Client: The target is a copper chaperone from Actinomycetota.

Target sequence: MSEQTYTVTGMTCDHCVRSVTEEIGGIDGVTGVVVDLPTGKVTVRSGTALDVADVRGAVEEAGYELTA

Starting nanobody: EVQLLESGGGLVQPGGSLRLSCAASGFTLSKYATSWVRQAPGKGPEWVSGIGKGGSSDYYADSVQGRFTISRDNSKNTLYLQMNSLRAEDTAVYYCARDPFVIIRTEDGDYYYFSRGQGTLVTVSS

This is the structural model for those sequences.
């Protein structure tokens, strides 16, 4: 089990960020996605460690930017 | 319609045990990864444990490792969480969720949860 926290910029409302959670949730192995809008932190829980490139791709597909 | 119904919560003394149940309807539980998430009063949600499709993987938070056991009964379409050696800090509302569970903390400090039941309260008090 793995848990990683990323910083995503551009998330300004809870309805707007459903797309980022859907894209990240579609990555193989992801079991949970927690978005903290006040801080821009996105915590991803998965059965195996995720490749940051896959997470970045999902965030960019949703229209946002992964900074950390 | 997809529904999850948690049960089995209650008042228990420290060191005691409880088994939580989550009855699923509207989908086949074994085809999805599912998890238990808890939220203590005044705190954010904490992922507790998860089980993968077909039951091949079990996951536990460090805080519950060795004390809690997740399991699934496919014939009853029901997920379980066996909680042993309970502590006061385990007091929370426990939710089951079909993975991926999605939680959004809004600017107002509210939490927005997807694909979960309404929760069952566990109180651990001496």
């Amino acid at each position: 089990m793995s848990e990683q926290t990323y910083t995503v910029t551009g998330m300004t409302c809870d309805h707007c960020v459903r797309s980022v959670t859907e894209e990240i949730g579609g990555i193989d192995g992801v079991t949970g996605v927690v978005v903290d809008l006040p801080t821009g932190k996105v915590t991803v829980r998965s059965g195996t460690a995720l490749d940051v490139a896959d997470v970045r791709g999902a965030v960019e597909e949703a229209g946002y930017e992964l900074t950390a | 319609e997809v529904q999850l119904l948690e049960s089995g919560g209650g008042l228990v003394q420290p060191g005691g045990s409880l088994r939580l149940s989550c009855a699923a309807s509207g989908f086949t539980l074994s085809k999805y990864a599912t998890s238990w998430v808890r939220q203590a009063p005044g705190k954010g949600p904490e992922w507790v444990s998860g089980i993968g499709k077909g039951g091949s993987s079990d996951y536990y938070a460090d805080s519950v490792q060795g004390r809690f056991t997740i399991s699934r009964d496919n014939s009853k379409n029901t997920l379980y969480l066996q909680m042993n050696s309970l502590r006061a800090e385990d007091t929370a509302v426990y939710y089951c969720a079909r993975d991926p569970f999605v939680i959004i903390r809004t600017e107002d400090g509210d939490y927005y949860y997807f694909s979960r039941g309404q929760g069952t309260l566990v109180t651990v008090s001496s």

Consultant: The complexes are modeled, and every binding outcome is a prediction drawn from them, not a measurement.

Client: With each chain numbered sequentially, the first round makes F101L and Y111R in the binder's CDR3. What happens?

Consultant: The design is more likely to bind, by the model, and becomes the running best. Y111 has no stable contact, whereas the positively charged R111 forms a salt bridge with target D14. L101 keeps the backbone hydrogen bonds to target T31 and V33 but gives up the ring's packing against T31 and G32.

Elsewhere, binder W47 gains target T31, binder I104 loses target L37, and binder R105 trades its packing and salt bridge with target D36 for contact with V34. The new charge pair may drive the gain, but neither mutation is tested alone.

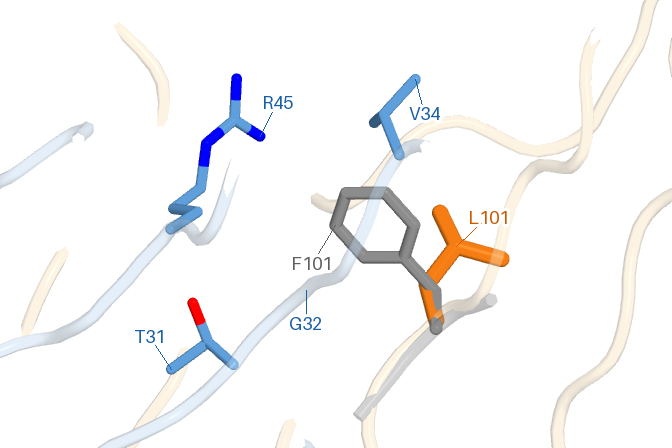
F101L near target T31, G32, V34 and R45, with the old side chain gray, the new one orange and target residues blue. Only one of the repeated predictions is pictured each time, with dashes for its possible hydrogen bonds; the discussion ignores those that don't recur across predictions.

Client: What about A33F in CDR1 with P100I in CDR3?

Consultant: By the model, binding is more likely, and both carry forward. Binder F33 reaches target T31, which the small alanine does not. I100 keeps proline's contacts with target V30 and T31, leaves G25, and adds G32 and V33, although binder L101 loses its backbone bond to T31. Together, the mutations plausibly cover this target strand with more nonpolar surface.

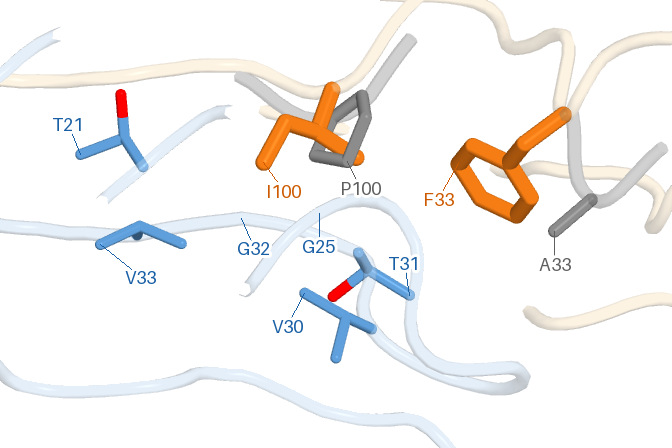
P100I and A33F beside target V30, T31, G32 and V33.

Client: How do I100L and I103V fare in CDR3?

Consultant: This pair is less likely to bind, by the model, so the running best stands. L100 picks up target G25 but loses V30 and T31. V103 behaves like isoleucine, hydrogen bonding through its backbone to target V33 and V35 and resting against V34. The visible change is at 100, though this round cannot separate the effects.

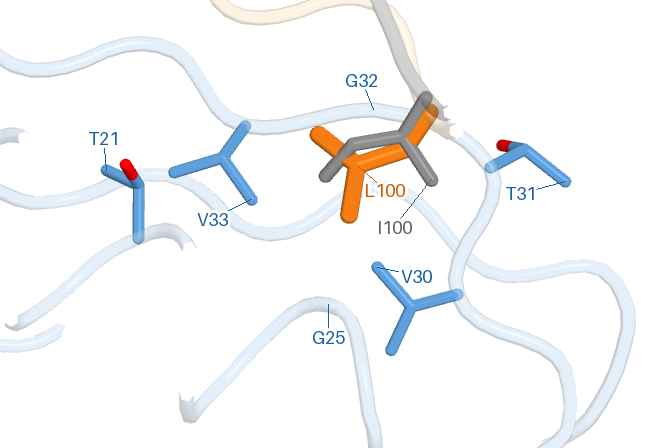
I100L with target G25 and V30 through V33.

Client: And F33W in CDR1 with V102Y in CDR3?

Consultant: The model makes binding far less likely, and both are dropped. In the running best, F33 lies against target T31 and V102 against T21, on the target's helix. The variant cannot be placed reliably, so its contacts are unknown. Both side chains grow, which makes crowding a reasonable guess.

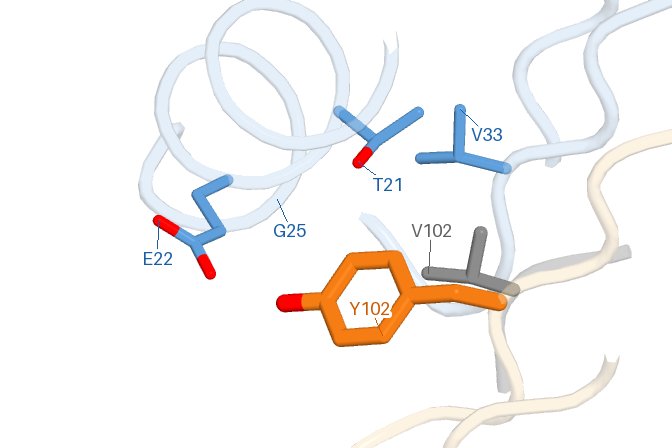
V102Y near target T21, E22, G25 and V33.

Client: What does Y59R do in CDR2?

Consultant: It leaves the design far less likely to bind, by the model. The tyrosine lies across target G29, T31 and G47, while arginine retains only G47. A flexible, charged chain seems a poor substitute for a flat ring over these glycines, whose backbone is open to close packing. Y59 stays.

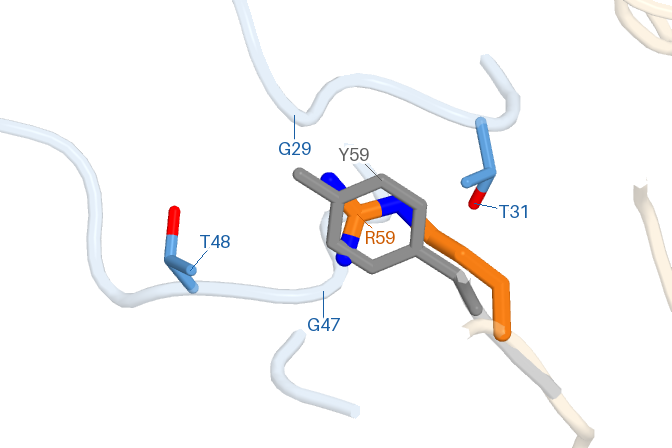
Y59R with target G29, T31, G47 and T48.

Client: What about I103Y in CDR3?

Consultant: Binding is less likely in the model, so isoleucine remains. Tyrosine preserves the backbone bonds to target V33 and V35 and the contact with V34, but binder R105 loses its own contact with V34. Side chains two apart on a strand point the same way, so the bulky ring may displace that neighbor.

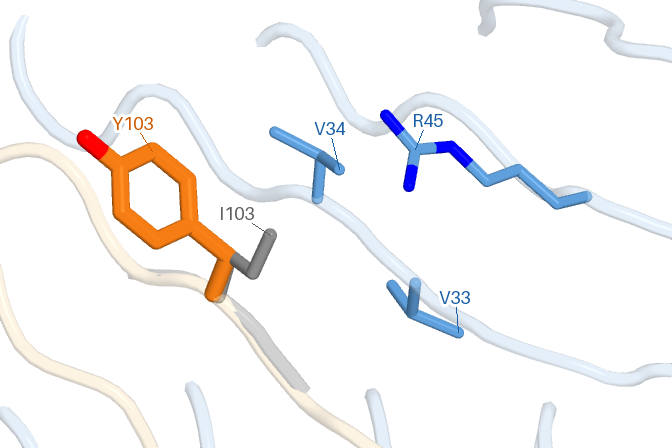
I103Y beside target V33, V34 and R45.

Client: Suppose CDR3 takes I100Q and R105Y.

Consultant: That design is far less likely to bind, by the model, and is set aside. I100 normally covers target V30 through V33, while R105 touches target V34 and bonds to the backbone of V35 and L37. No dependable arrangement emerges for the variant. A polar amide may suit the first patch poorly, or the ring may disturb the strand pairing.

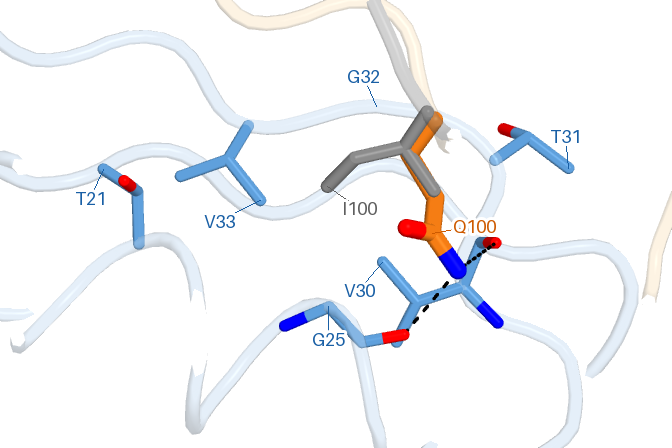
I100Q among target T21, G25 and V30 through V33.

Client: And I100L by itself?

Consultant: The model rates it less likely to bind, and I100 is retained. Here leucine touches the same target residues, V30 through V33, so the contacts do not explain the drop. Isoleucine branches closer to the backbone, which may fit the site better.

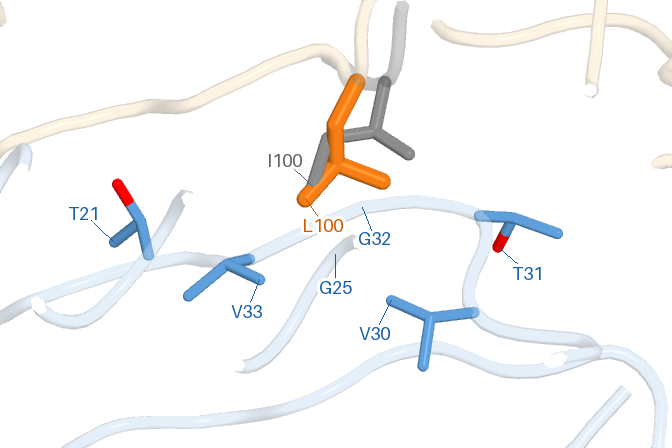
I100L alongside target V30, T31, G32 and V33.

Client: E107K reverses a charge in CDR3. What follows?

Consultant: The design is about as likely to bind as before, by the model, and the running best is unchanged. Glutamate and lysine each only graze target P38, which offers no charge to pair with.

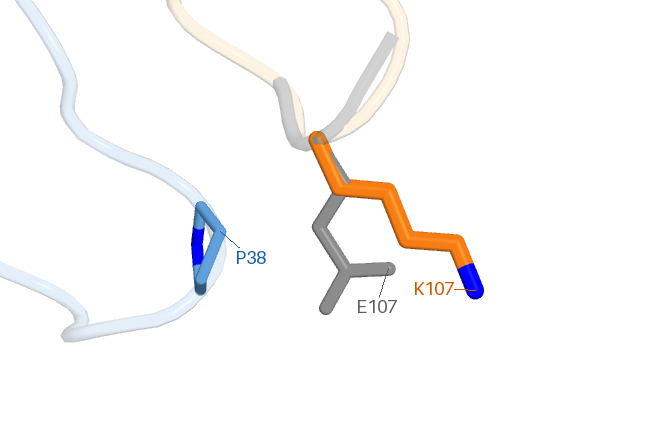
E107K next to target P38.

Client: What about E107P at the same position?

Consultant: The modeled likelihood of binding hardly moves, so E107 stays. Proline settles against target P38 where glutamate only brushes it, showing that a closer contact need not bring a benefit.

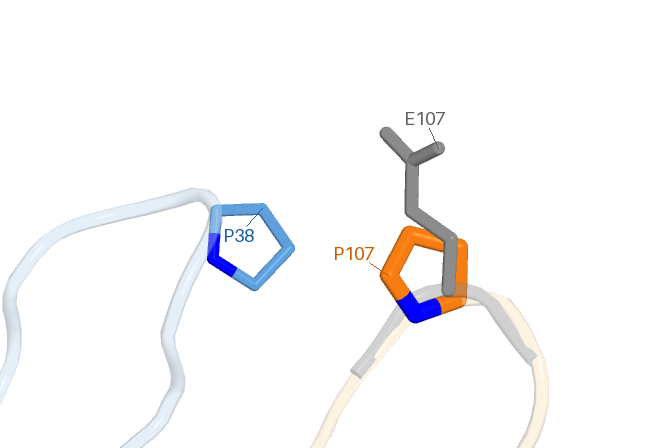
E107P next to target P38.

Client: How does G52Q in CDR2 do?

Consultant: It is more likely to bind, by the model, and joins the running best. Glycine makes no lasting contact, whereas glutamine lightly touches the target loop at D28 and G29. A polar side chain could suit that acidic edge, though such faint contact is only a partial explanation.

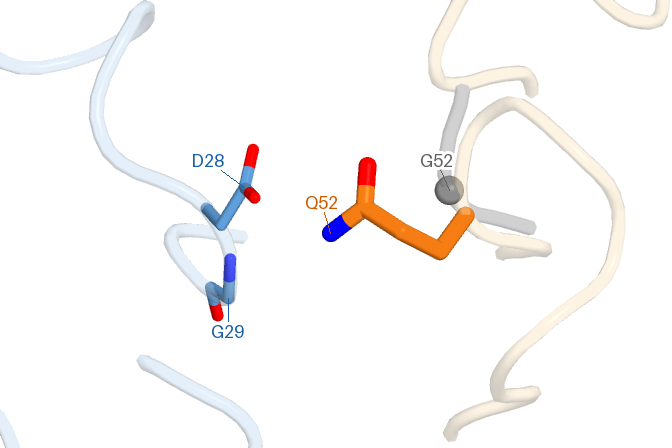
G52Q near target D28 and G29.

Client: What comes of K53R in CDR2 with I103V in CDR3?

Consultant: The pair makes binding less likely, by the model, and neither is kept. R53 forms a salt bridge with target D28 just as lysine does. V103 maintains the backbone bonds to target V33 and V35 and the contact with V34. With the same partners throughout, the cause is unclear.

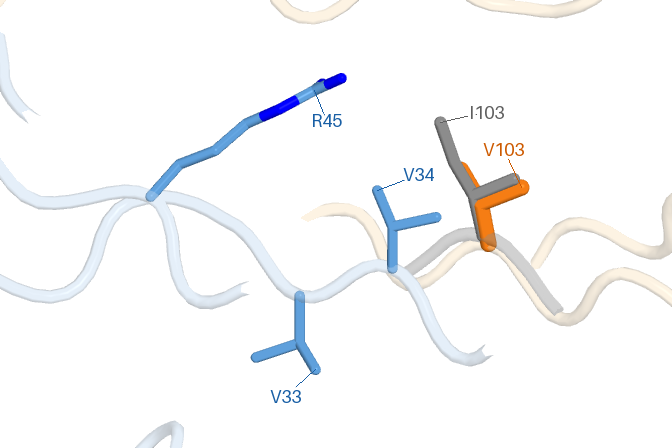
I103V beside target V33, V34 and R45.

Client: And Y59Q in CDR2 with D99Y in CDR3?

Consultant: By the model, this design is far less likely to bind, so both are discarded. Q59 only skims target G29, T31 and G47, where tyrosine sits snugly. Y99 leans on target E22, replacing aspartate's faint touch on G25. Losing the ring at 59 is a plausible cause, given Y59R, but D99Y may contribute.

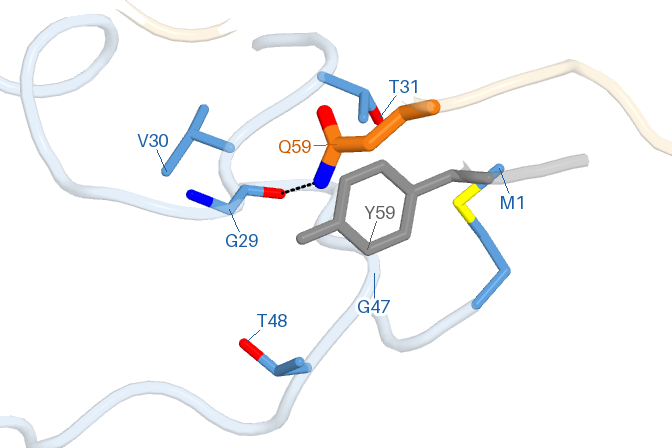
Y59Q with target M1, G29, T31 and G47.

Client: What happens with I103E in CDR3?

Consultant: Binding is about equally likely in the model, and isoleucine stays. Even charged glutamate keeps the backbone bonds to target V33 and V35 and the contact with V34. This suggests that the position works largely through its main chain, although I103Y shows that the side chain can still matter.

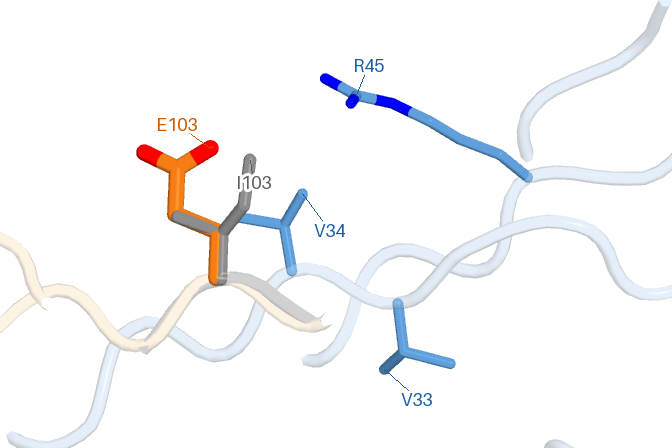
I103E near target V33, V34 and R45.

Client: What about its neighbors, with V102L and I104N?

Consultant: The model finds the design far less likely to bind, and neither carries forward. Binder V102 and I104 meet the target helix at T21 and V17, respectively. The variant has no trustworthy placement to compare. Leucine may be too long, or polar asparagine may be a poor partner for target V17.

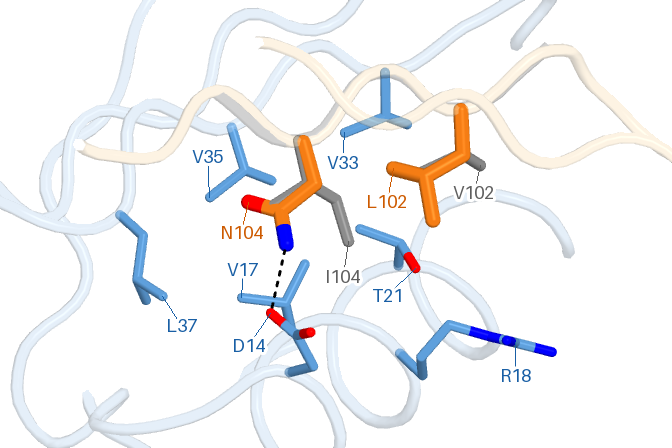
I104N and V102L with target V17, R18, T21, V35 and L37.

Client: How does Y59L fare in CDR2?

Consultant: It is far less likely to bind, by the model, so tyrosine remains. Leucine keeps target G47 and finds M1, but loses G29 and T31. Being hydrophobic appears insufficient here without the ring's breadth and reach.

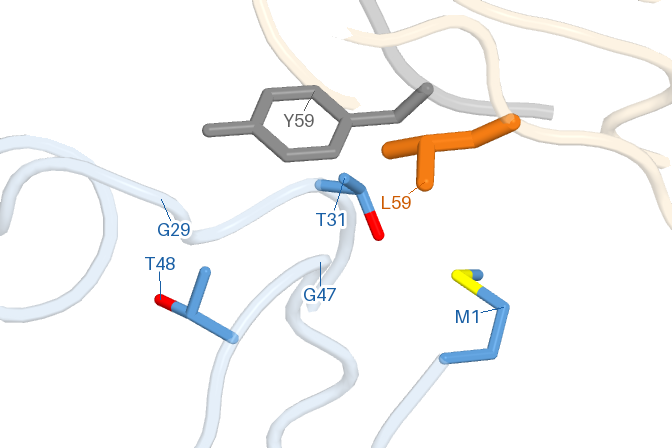
Y59L among target M1, G29, T31 and G47.

Client: And Y59R again, now with Q52 in the binder?

Consultant: Once more, the model makes binding far less likely, and Y59 stays. Arginine touches target G47 and this time hydrogen bonds to its backbone, but that apparently cannot replace tyrosine's coverage of G29 and T31.

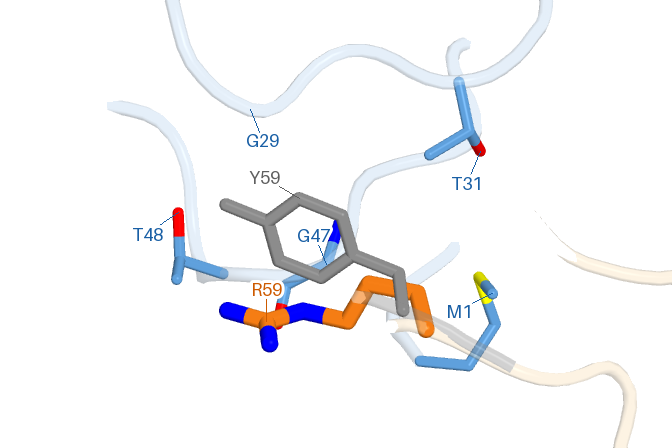
Y59R among target M1, G29, T31 and G47.

Client: What does T34M do in the binder's CDR1?

Consultant: The design is more likely to bind, by the model, and becomes the running best. Neither threonine nor methionine makes a persistent contact with the target, so the interface offers no direct explanation. Methionine might support the loops from within the nanobody, but that is conjecture.

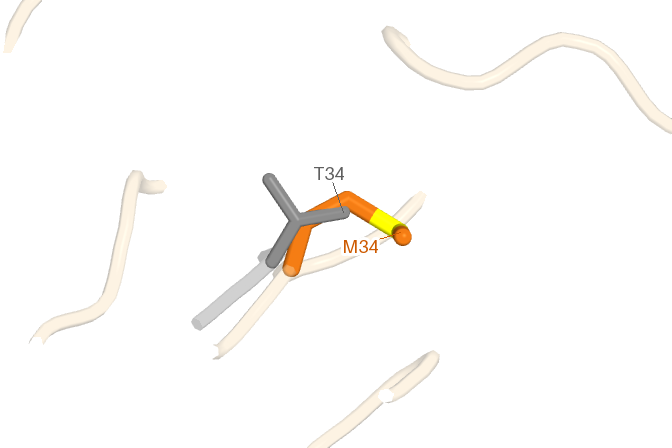
T34M, with no target residue close enough to draw.

Client: What about I103V with D110Y in CDR3?

Consultant: By the model, binding is about as likely as for the running best, so neither is adopted. V103 again preserves the backbone bonds to target V33 and V35 and the contact with V34. Binder position 110 has no consistent target partner as either aspartate or tyrosine.

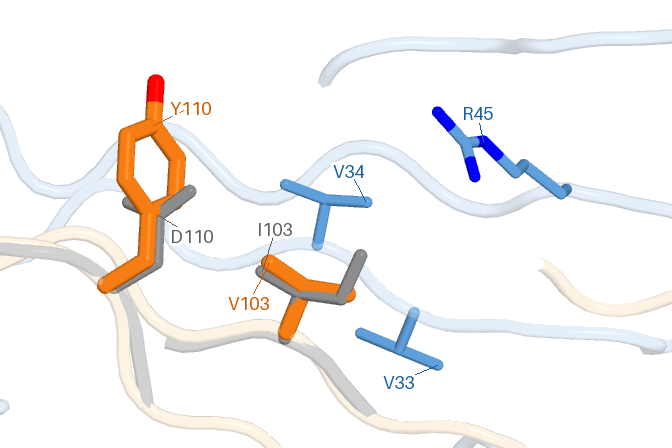
I103V and D110Y, with target V33, V34 and R45.

Client: Which design is best overall?

Consultant: The one carrying A33F, T34M, G52Q, P100I, F101L and Y111R. By the model, it is far more likely to bind than the start, and its interface is predicted with confidence.

Final sequence: EVQLLESGGGLVQPGGSLRLSCAASGFTLSKYFMSWVRQAPGKGPEWVSGIQKGGSSDYYADSVQGRFTISRDNSKNTLYLQMNSLRAEDTAVYYCARDILVIIRTEDGDRYYFSRGQGTLVTVSS

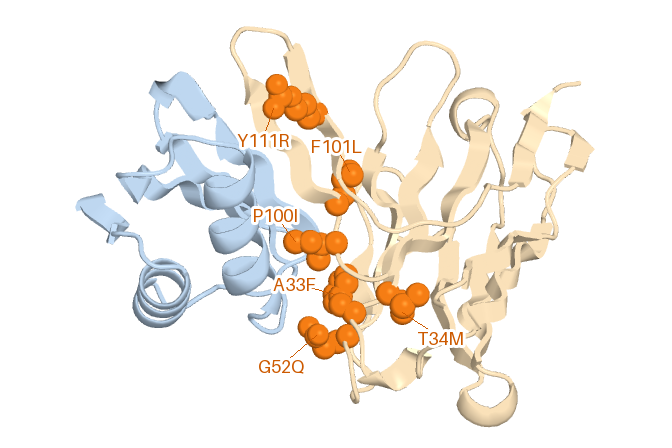
The final complex, with the target pale blue, the binder pale orange and side chains that differ from the start as orange spheres.

Client: So what does this target want from a binder?

Consultant: The predictions favor a CDR3 that pairs with the target's strand, using the backbone of binder L101, I103 and R105 to hydrogen bond with target V33, V35 and L37. Around it, they favor branched nonpolar side chains: I100 over target V30 through V33, and V102 and I104 against target T21 and V17. Binder aromatics F33, W47 and Y59 gather around target T31, with the clearest evidence for tyrosine at 59.

At the edges, the favored design places R111 opposite target D14, Q52 and K53 near target D28, and Y113 against target R18. Methionine is preferred at binder 34 despite making no steady contact.

The predictions argue against swapping the binder's Y59 for a nonaromatic residue, and against leucine at 100 or tyrosine at 103. Paired mutations also caution, less specifically, against polar residues at 100 or 104, larger ones at 33 or 102, and tyrosine at 105. Binder 107 accepts lysine or proline, and 103 accepts glutamate, with no predicted gain.